# Shaping a Minibinder for YahA

The binder covered a surface of YahA, a protein from Enterobacteriaceae, that was centred on a short helix. To one side lay an exposed strand edge, and to the other lay loops bearing hydrophobic side chains, including the end of the target chain.

Target sequence: MENHAKFVATEILNQLGGNRFIAMTGAKNFACFDENGESGLCFRLPSNFAMKGINLVKIKLTFSDTYLVTFSRVRGATVKEISKFDNIYCDQLECLFNEQTGLATRL

Starting sequence of the 88-residue minibinder: SINPNGIDVNAEPIVQAVADDLKKTMARVKGFSRDEKIAHFEKQIGNFEKVIAAFKREPDENSPALIKALEEALEIFKKSLRAARAAQ

Folding the sequences together gives this model.
């Protein structure tokens, strides 16, 4: 059902901080996805805001019940993976995001 | 936006989240030393200025309300920084 992928994506957003996260980072264009039964959240960041030009973040809940987190830079049609981390637990998401992007997530 | 995979974002809950987190932060920093308060507010003023500029550069229909909320929090942090610097 389509609701599972949206449920997973919404939980990931809440684990990042929900609306506080959006306010602090400018994250936008949130979407859910499903890749062969593994669901997740993807979203964009403002242009030239995060470190290393990161403007696309993808967080997938794997069958191991851990996250695979990918930080990418998109320029036109080109997508460059900047970093990728597996075996990430939900309480590590916010810190990882801050470390990789340089963006604060809390007041 | 209308996207079948999209997750809806509404400015009203986002503005409230800023207010709520500001209240939590101000309660937490009461326990900080003078130097810790100064460091915290200096860092966060810089972060707020950056995120406000980003919203102004790439605005959407929710940006005016969010920018206003963030600018109000920024002014509170500036006042708090002045107060911390003046304390002995």

The binder's opening loop ran along target residues Phe30 to Cys32. Its helix 1 crossed the target's Asn19, Arg20 and Ala23, its helix 2 reached the target's Met24 and Phe49, and these helices joined helix 3 around the target's last residue, Leu107.

All structures and outcomes here were computed rather than measured, with the effect of each change judged from the predicted interface. Every mutant was made from the current lead, the best design up to that point, and compared with it.

## The binder's loops and helices 2 and 3

With L70I, the modelled complex seemed just as tightly bound as that of the starting design. Leu70, in binder helix 3, only grazed target Ala23, and isoleucine did the same. Moving the branch point of a hydrophobic side chain probably mattered little where the contact was so light.

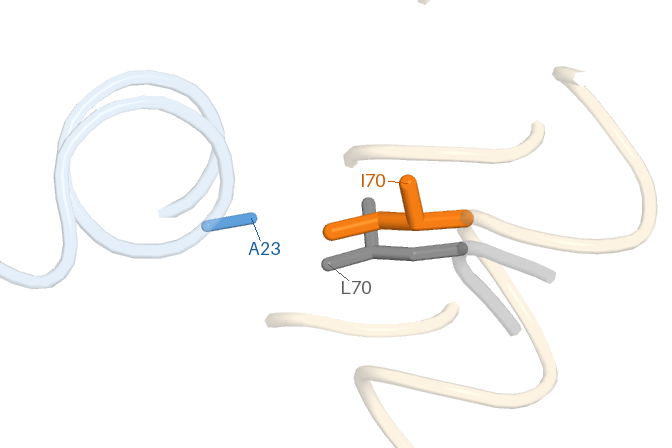
L70I beside target Ala23, with the old side chain in gray, the new one in orange and the target residue in blue. The close-ups each come from a single predicted structure, whose polar contacts are dashed; the text goes by what most predictions agree on, which may be fewer bonds.

The binder with Q44K was predicted to bind less avidly than the current lead. Gln44, in helix 2, packed against target Leu107 and hydrogen-bonded to the backbone of target Arg106 and Leu107. Lysine kept these interactions, although binder Leu22 lost its hold on Leu107. A charged amine may have been harder to accommodate here than a neutral amide, since it is more costly to withdraw from water.

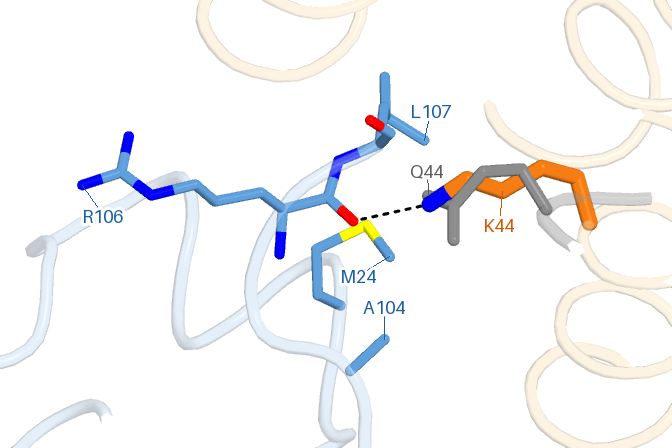
Q44K with target Met24, Ala104, Arg106 and Leu107.

F32M left the binder about equally potent at binding, according to the prediction. Neither phenylalanine nor methionine at this binder loop position made lasting contact with YahA. Binder Val51 picked up a contact with target Thr25, without evident benefit.

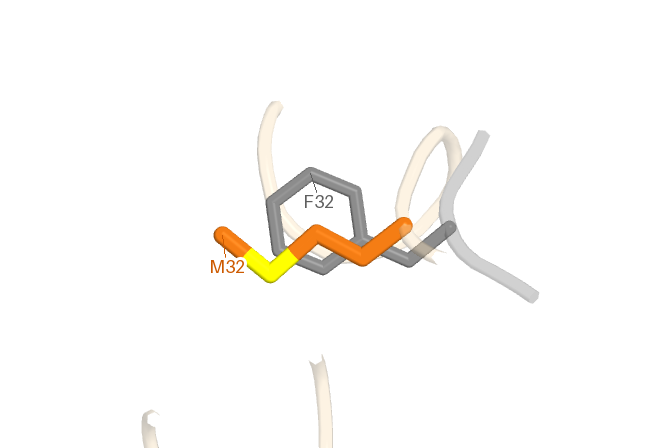
F32M, with no target residue near enough to be drawn.

With K50Y, the predicted complex seemed more loosely bound. Lys50, in binder helix 2, had only brushed target Phe49, whereas tyrosine packed against it and hydrogen-bonded to the backbone of target Asn48. Elsewhere, however, binder Ile14 parted from target Ala23, and binder Gln44 lost its hydrogen bonds to the target backbone. The local gain may have come at the price of a poorer overall fit.

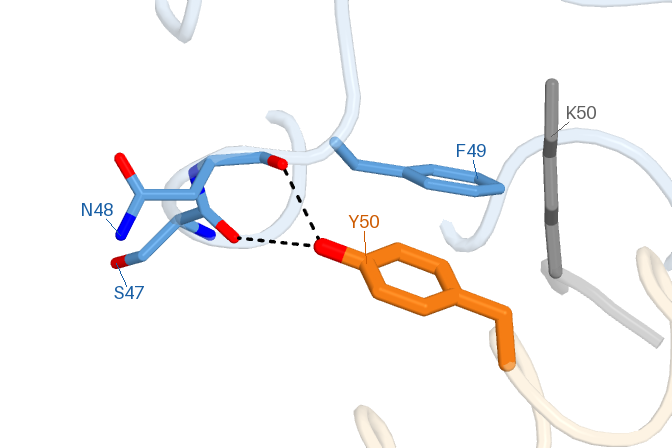
K50Y with target Ser47, Asn48 and Phe49.

The H40F mutant was expected to bind about as avidly as the current lead. Both histidine and phenylalanine at this helix 2 position lay at the fringe of target Leu107. Binder Gln44 again lost its hydrogen bonds, this time without penalty, so that loss alone was unlikely to explain K50Y.

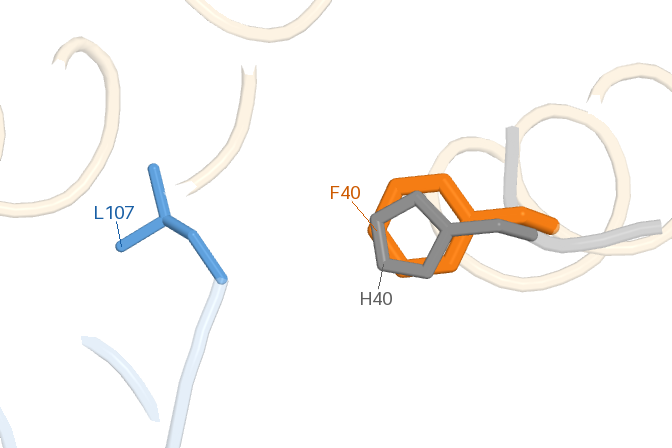
H40F near target Leu107.

G6A made no appreciable difference to predicted binding potency. Gly6, in the binder's opening loop, skimmed target Lys6, Phe30 and Ala31, and the added methyl group engaged them no further.

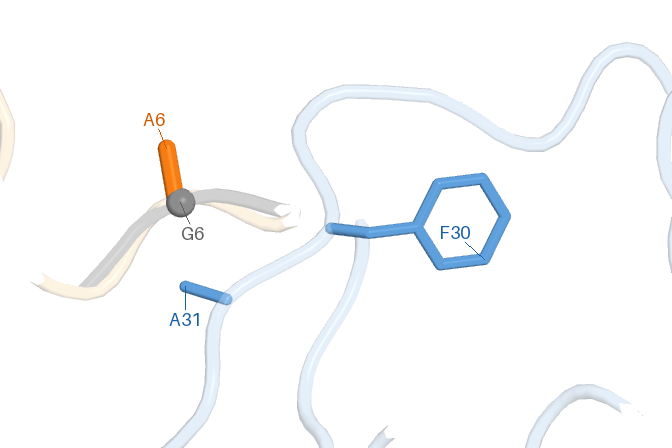
G6A beside target Phe30 and Ala31.

With Q44Y, the complex was computed to be more loosely bound. Tyrosine packed against target Met24 and Leu107 and kept the hydrogen bond to the Arg106 backbone, but not that to Leu107. Binder Ile14 lost contact with target Ala23, as did binder Leu22 with target Leu107. Since lysine had also fared worse, the site appeared to suit a neutral polar side chain of moderate size.

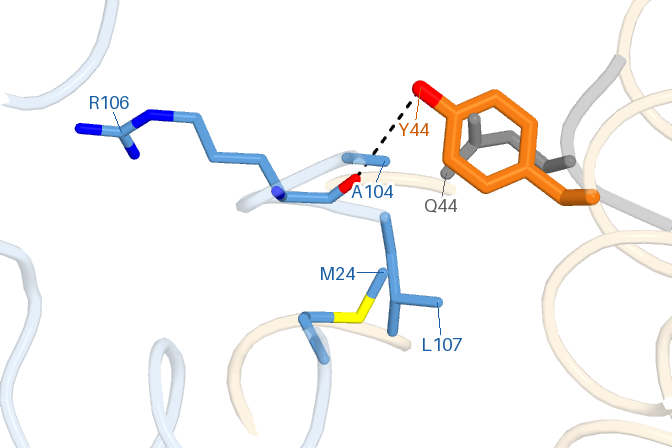
Q44Y with target Met24, Ala104, Arg106 and Leu107.

The binder with L70Y was predicted to bind about as avidly as the current lead. Unlike leucine, tyrosine reached far enough to rest on target Ala23 and hydrogen-bond to its backbone. Binder Leu66 lost its own contact with that alanine, however, and binder Gln44 lost its hydrogen bonds, suggesting an exchange of interactions with no net gain.

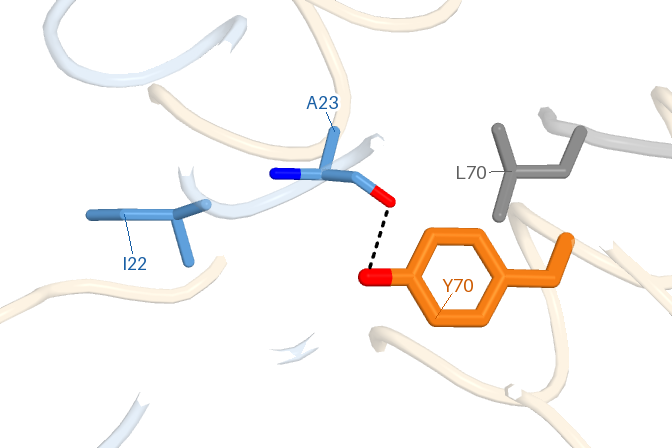
L70Y beside target Ile22 and Ala23.

K50R left modelled binding potency much as it was. Arginine settled against target Phe49, which lysine had scarcely reached, and contacts elsewhere were undisturbed. A flat guanidinium group can lie well on an aromatic ring, but neither change at binder position 50 turned closer contact into an advantage. The starting design remained the current lead.

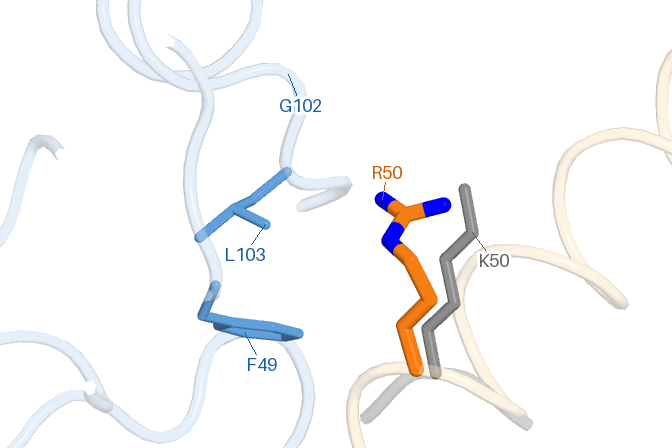
K50R with target Phe49, Gly102 and Leu103.

## The pocket around the target's Leu107

With F48L, the predicted complex seemed far more tightly bound, and this mutant became the current lead. Phe48, in binder helix 2, had packed against target Met24 and Leu107. Leucine retained only the Leu107 contact, but binder Ala73 now reached Leu107 too, and binder Val51 met target Thr25. The rigid aromatic ring had plausibly taken up too much room. A smaller aliphatic side chain could keep the pocket hydrophobic while letting the surrounding helices settle against the target.

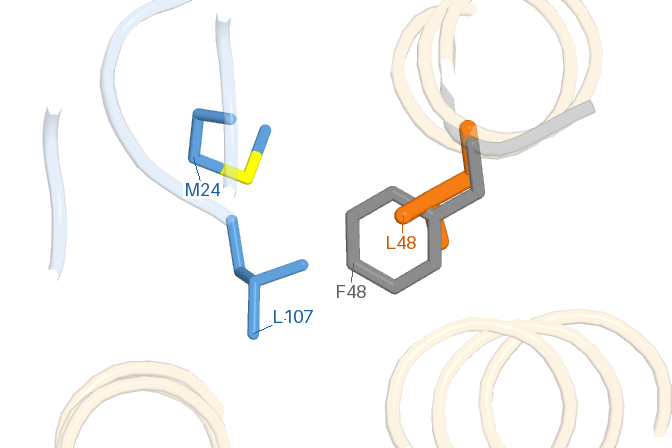
F48L with target Met24 and Leu107.

The binder with D21Y added was expected to bind far less avidly than the new lead. Asp21, in helix 1, lay against target Arg20 and Leu107 and hydrogen-bonded to the Leu107 backbone. Tyrosine preserved the packing but lost the bond, while binder Ala73 and Gln44 gave up contacts with target Leu107 and Arg106, respectively. The ring probably crowded the pocket, and removing a negative charge beside an arginine may have added to the cost.

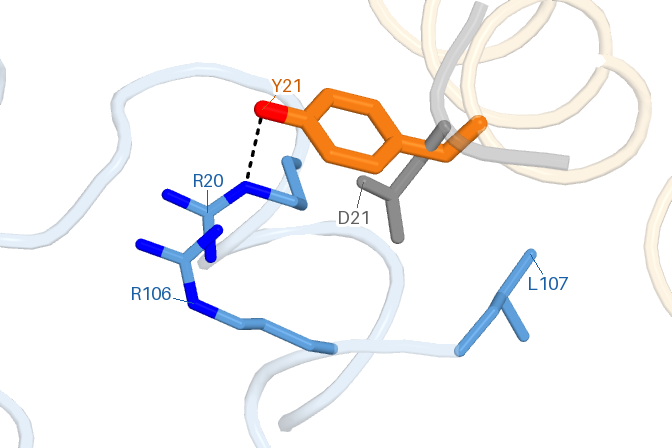
D21Y with target Arg20, Arg106 and Leu107.

T25W rendered the binder far less potent at binding in the prediction. In the current lead, Thr25 of helix 1 both packed against target Leu107 and hydrogen-bonded to its backbone, roles suited to a side chain bearing a methyl and a hydroxyl. Tryptophan hardly touched Leu107, and the contacts that binder Val51 and Ala73 had gained with F48L disappeared. The indole was apparently too large to take threonine's place.

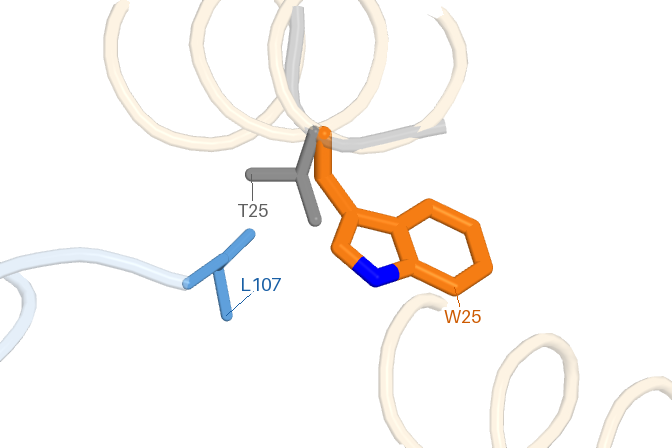
T25W near target Leu107.

## The target's central helix and strand edge

With L66V, the modelled complex seemed more tightly bound, and the change was carried forward with F48L in the current lead. Valine, in binder helix 3, rested on target Ala23 just as leucine had, while binder Ile14 gained contact with target Ile22. The shorter side chain may have allowed a snugger fit against the target helix. The same Ile14 contact had appeared in mutants that were no better, however, so the contacts did not fully explain the gain.

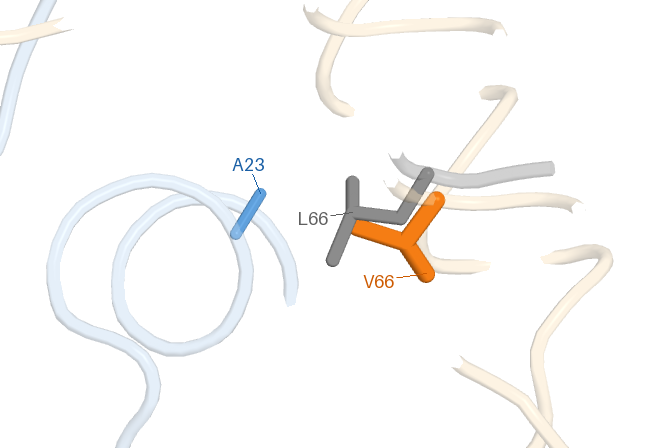
L66V beside target Ala23.

The G6I mutant was predicted to bind about as avidly as this lead. Like glycine, isoleucine made only glancing contact with target Lys6, Phe30 and Ala31. A hydrophobic group generally helps when it becomes buried, and this loop position seemed to offer little opportunity for that.

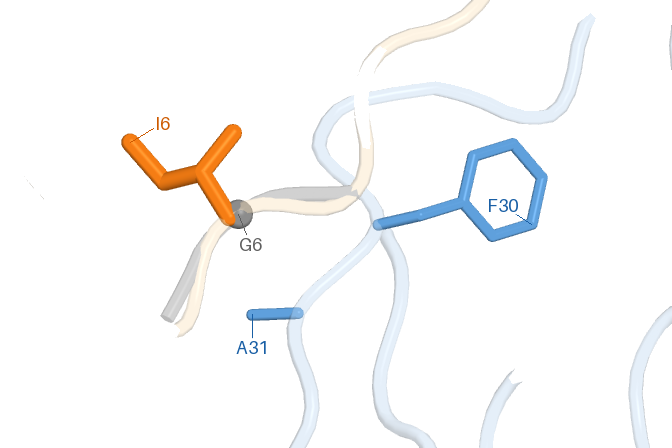
G6I beside target Phe30 and Ala31.

I14Y sharply reduced predicted binding potency. Ile14, in binder helix 1, had nestled against target Asn19, Ile22 and Ala23, and tyrosine lost the contact with Ala23. The disturbance extended to the opening loop, where binder Asn5 and Ile7 lost their backbone hydrogen bonds to target Cys32 and Phe30, respectively. The long aromatic side chain may have levered this part of the binder away from the strand edge.

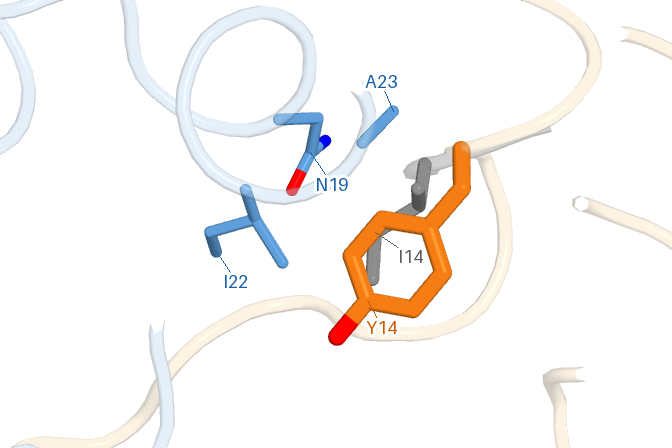
I14Y with target Asn19, Ile22 and Ala23.

With N5Y, the computed complex seemed just as tightly bound as the current lead's. Asparagine and tyrosine in the binder's opening loop each packed against target Cys32 and made a backbone-to-backbone hydrogen bond with it. Such a bond needs no particular side chain, which probably accounted for the tolerance.

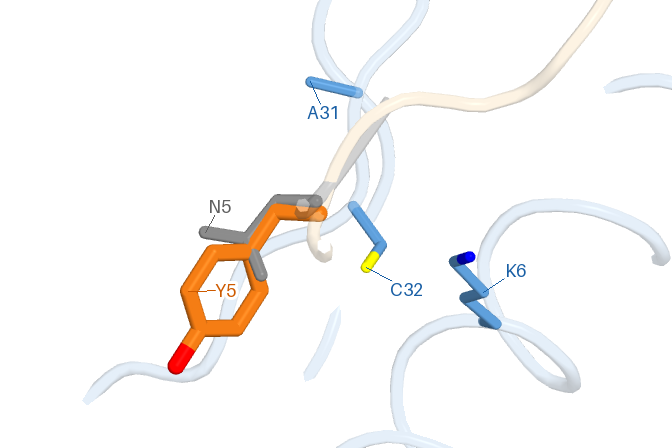
N5Y with target Lys6, Ala31 and Cys32.

The binder with A17Y was expected to bind far less avidly than the current lead. Ala17, in helix 1, sat against target Asn19 and Arg20. Tyrosine touched the same residues, so the contacts offered no clear explanation. Alanine lets helices approach closely, and one possibility was that a ring could be fitted here only with strain.

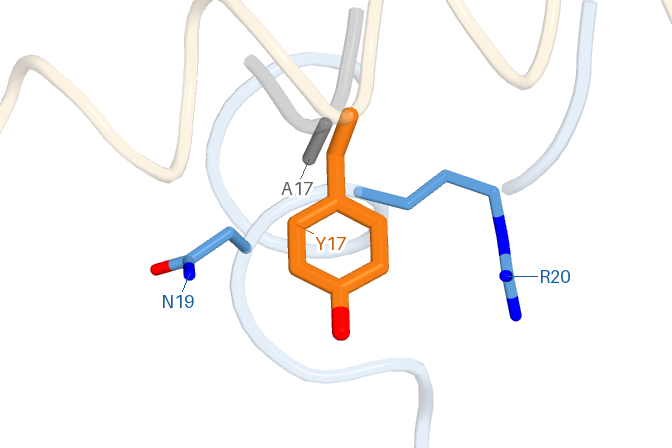
A17Y beside target Asn19 and Arg20.

## The rim of the interface

N47A left the binder about equally potent in predicted binding. Asn47, in helix 2, had packed against target Ala104, which alanine scarcely reached. Binder Leu48 gained contact with target Met24, while binder His40 lost a hydrogen bond to the backbone of target Leu107. Either these shifts balanced or the asparagine had contributed little.

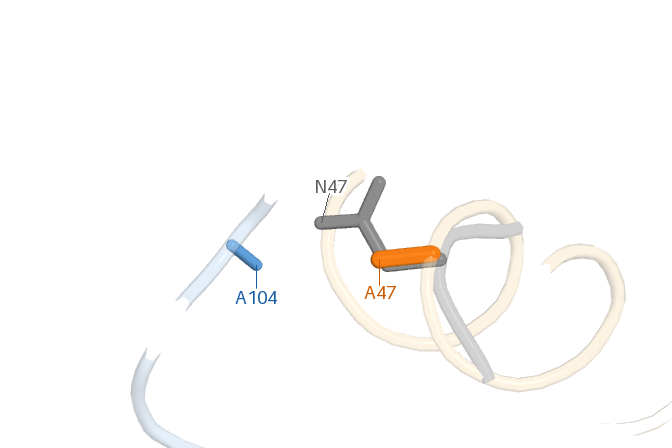
N47A near target Ala104.

With G6R, the modelled complex seemed no tighter or looser than the current lead's. Arginine, like glycine, merely brushed target Lys6, Phe30 and Ala31. Small, branched and charged replacements had all behaved alike at binder position 6, suggesting that the target hardly sensed this side chain.

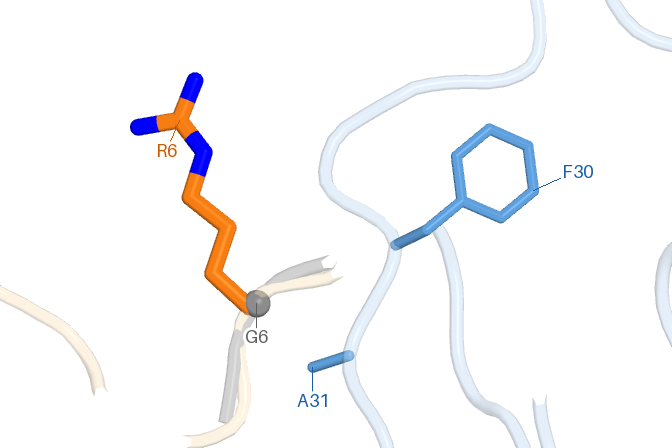
G6R beside target Phe30 and Ala31.

## The interface as a whole

The best design of the series combined F48L and L66V. It was predicted to bind far better than the starting design, and its interface was modelled with confidence.

Final sequence: SINPNGIDVNAEPIVQAVADDLKKTMARVKGFSRDEKIAHFEKQIGNLEKVIAAFKREPDENSPAVIKALEEALEIFKKSLRAARAAQ

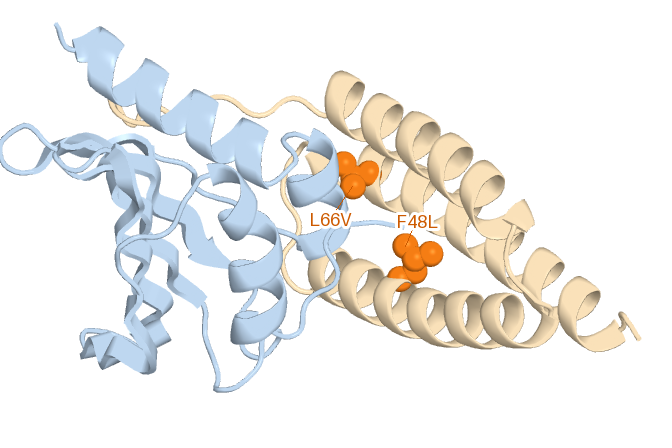
The final complex, with the target in pale blue, the binder in pale orange and the side chains from F48L and L66V as orange spheres.

The predictions favored a binder that enclosed target Leu107 without crowding it. Binder Leu48, Ala73 and Phe77 supplied hydrophobic packing, with leucine much preferred to phenylalanine at position 48. Binder Asp21, Thr25, His40 and Gln44 hydrogen-bonded to the backbone at the end of the target chain. Among the residues compared, short polar side chains did best at 21 and 25 and a neutral amide at 44, whereas position 40 tolerated phenylalanine in the starting design.

Against the target's central helix, the predictions favored compact aliphatic residues: isoleucine at binder position 14, alanine at 17 and valine at 66. On one flank, binder Asn5 and Ile7 paired with the target's strand edge through their backbones. On the other, binder Val51 and Ala54 covered target Phe49, and binder Glu58 formed a salt bridge with target Lys28, although no mutant tested the positions in that group.

The main thing to avoid was aromatic bulk at the closely fitted binder positions 14, 17, 21, 25 and 48. Lysine or tyrosine at 44 and tyrosine at 50 were also disfavored, while the changes tried at 5, 6, 32, 47 and 70 made little difference. Overall, predicted binding to this face of YahA was strongest with modest hydrophobic side chains at the close contacts and polar groups placed to meet the target's exposed backbone.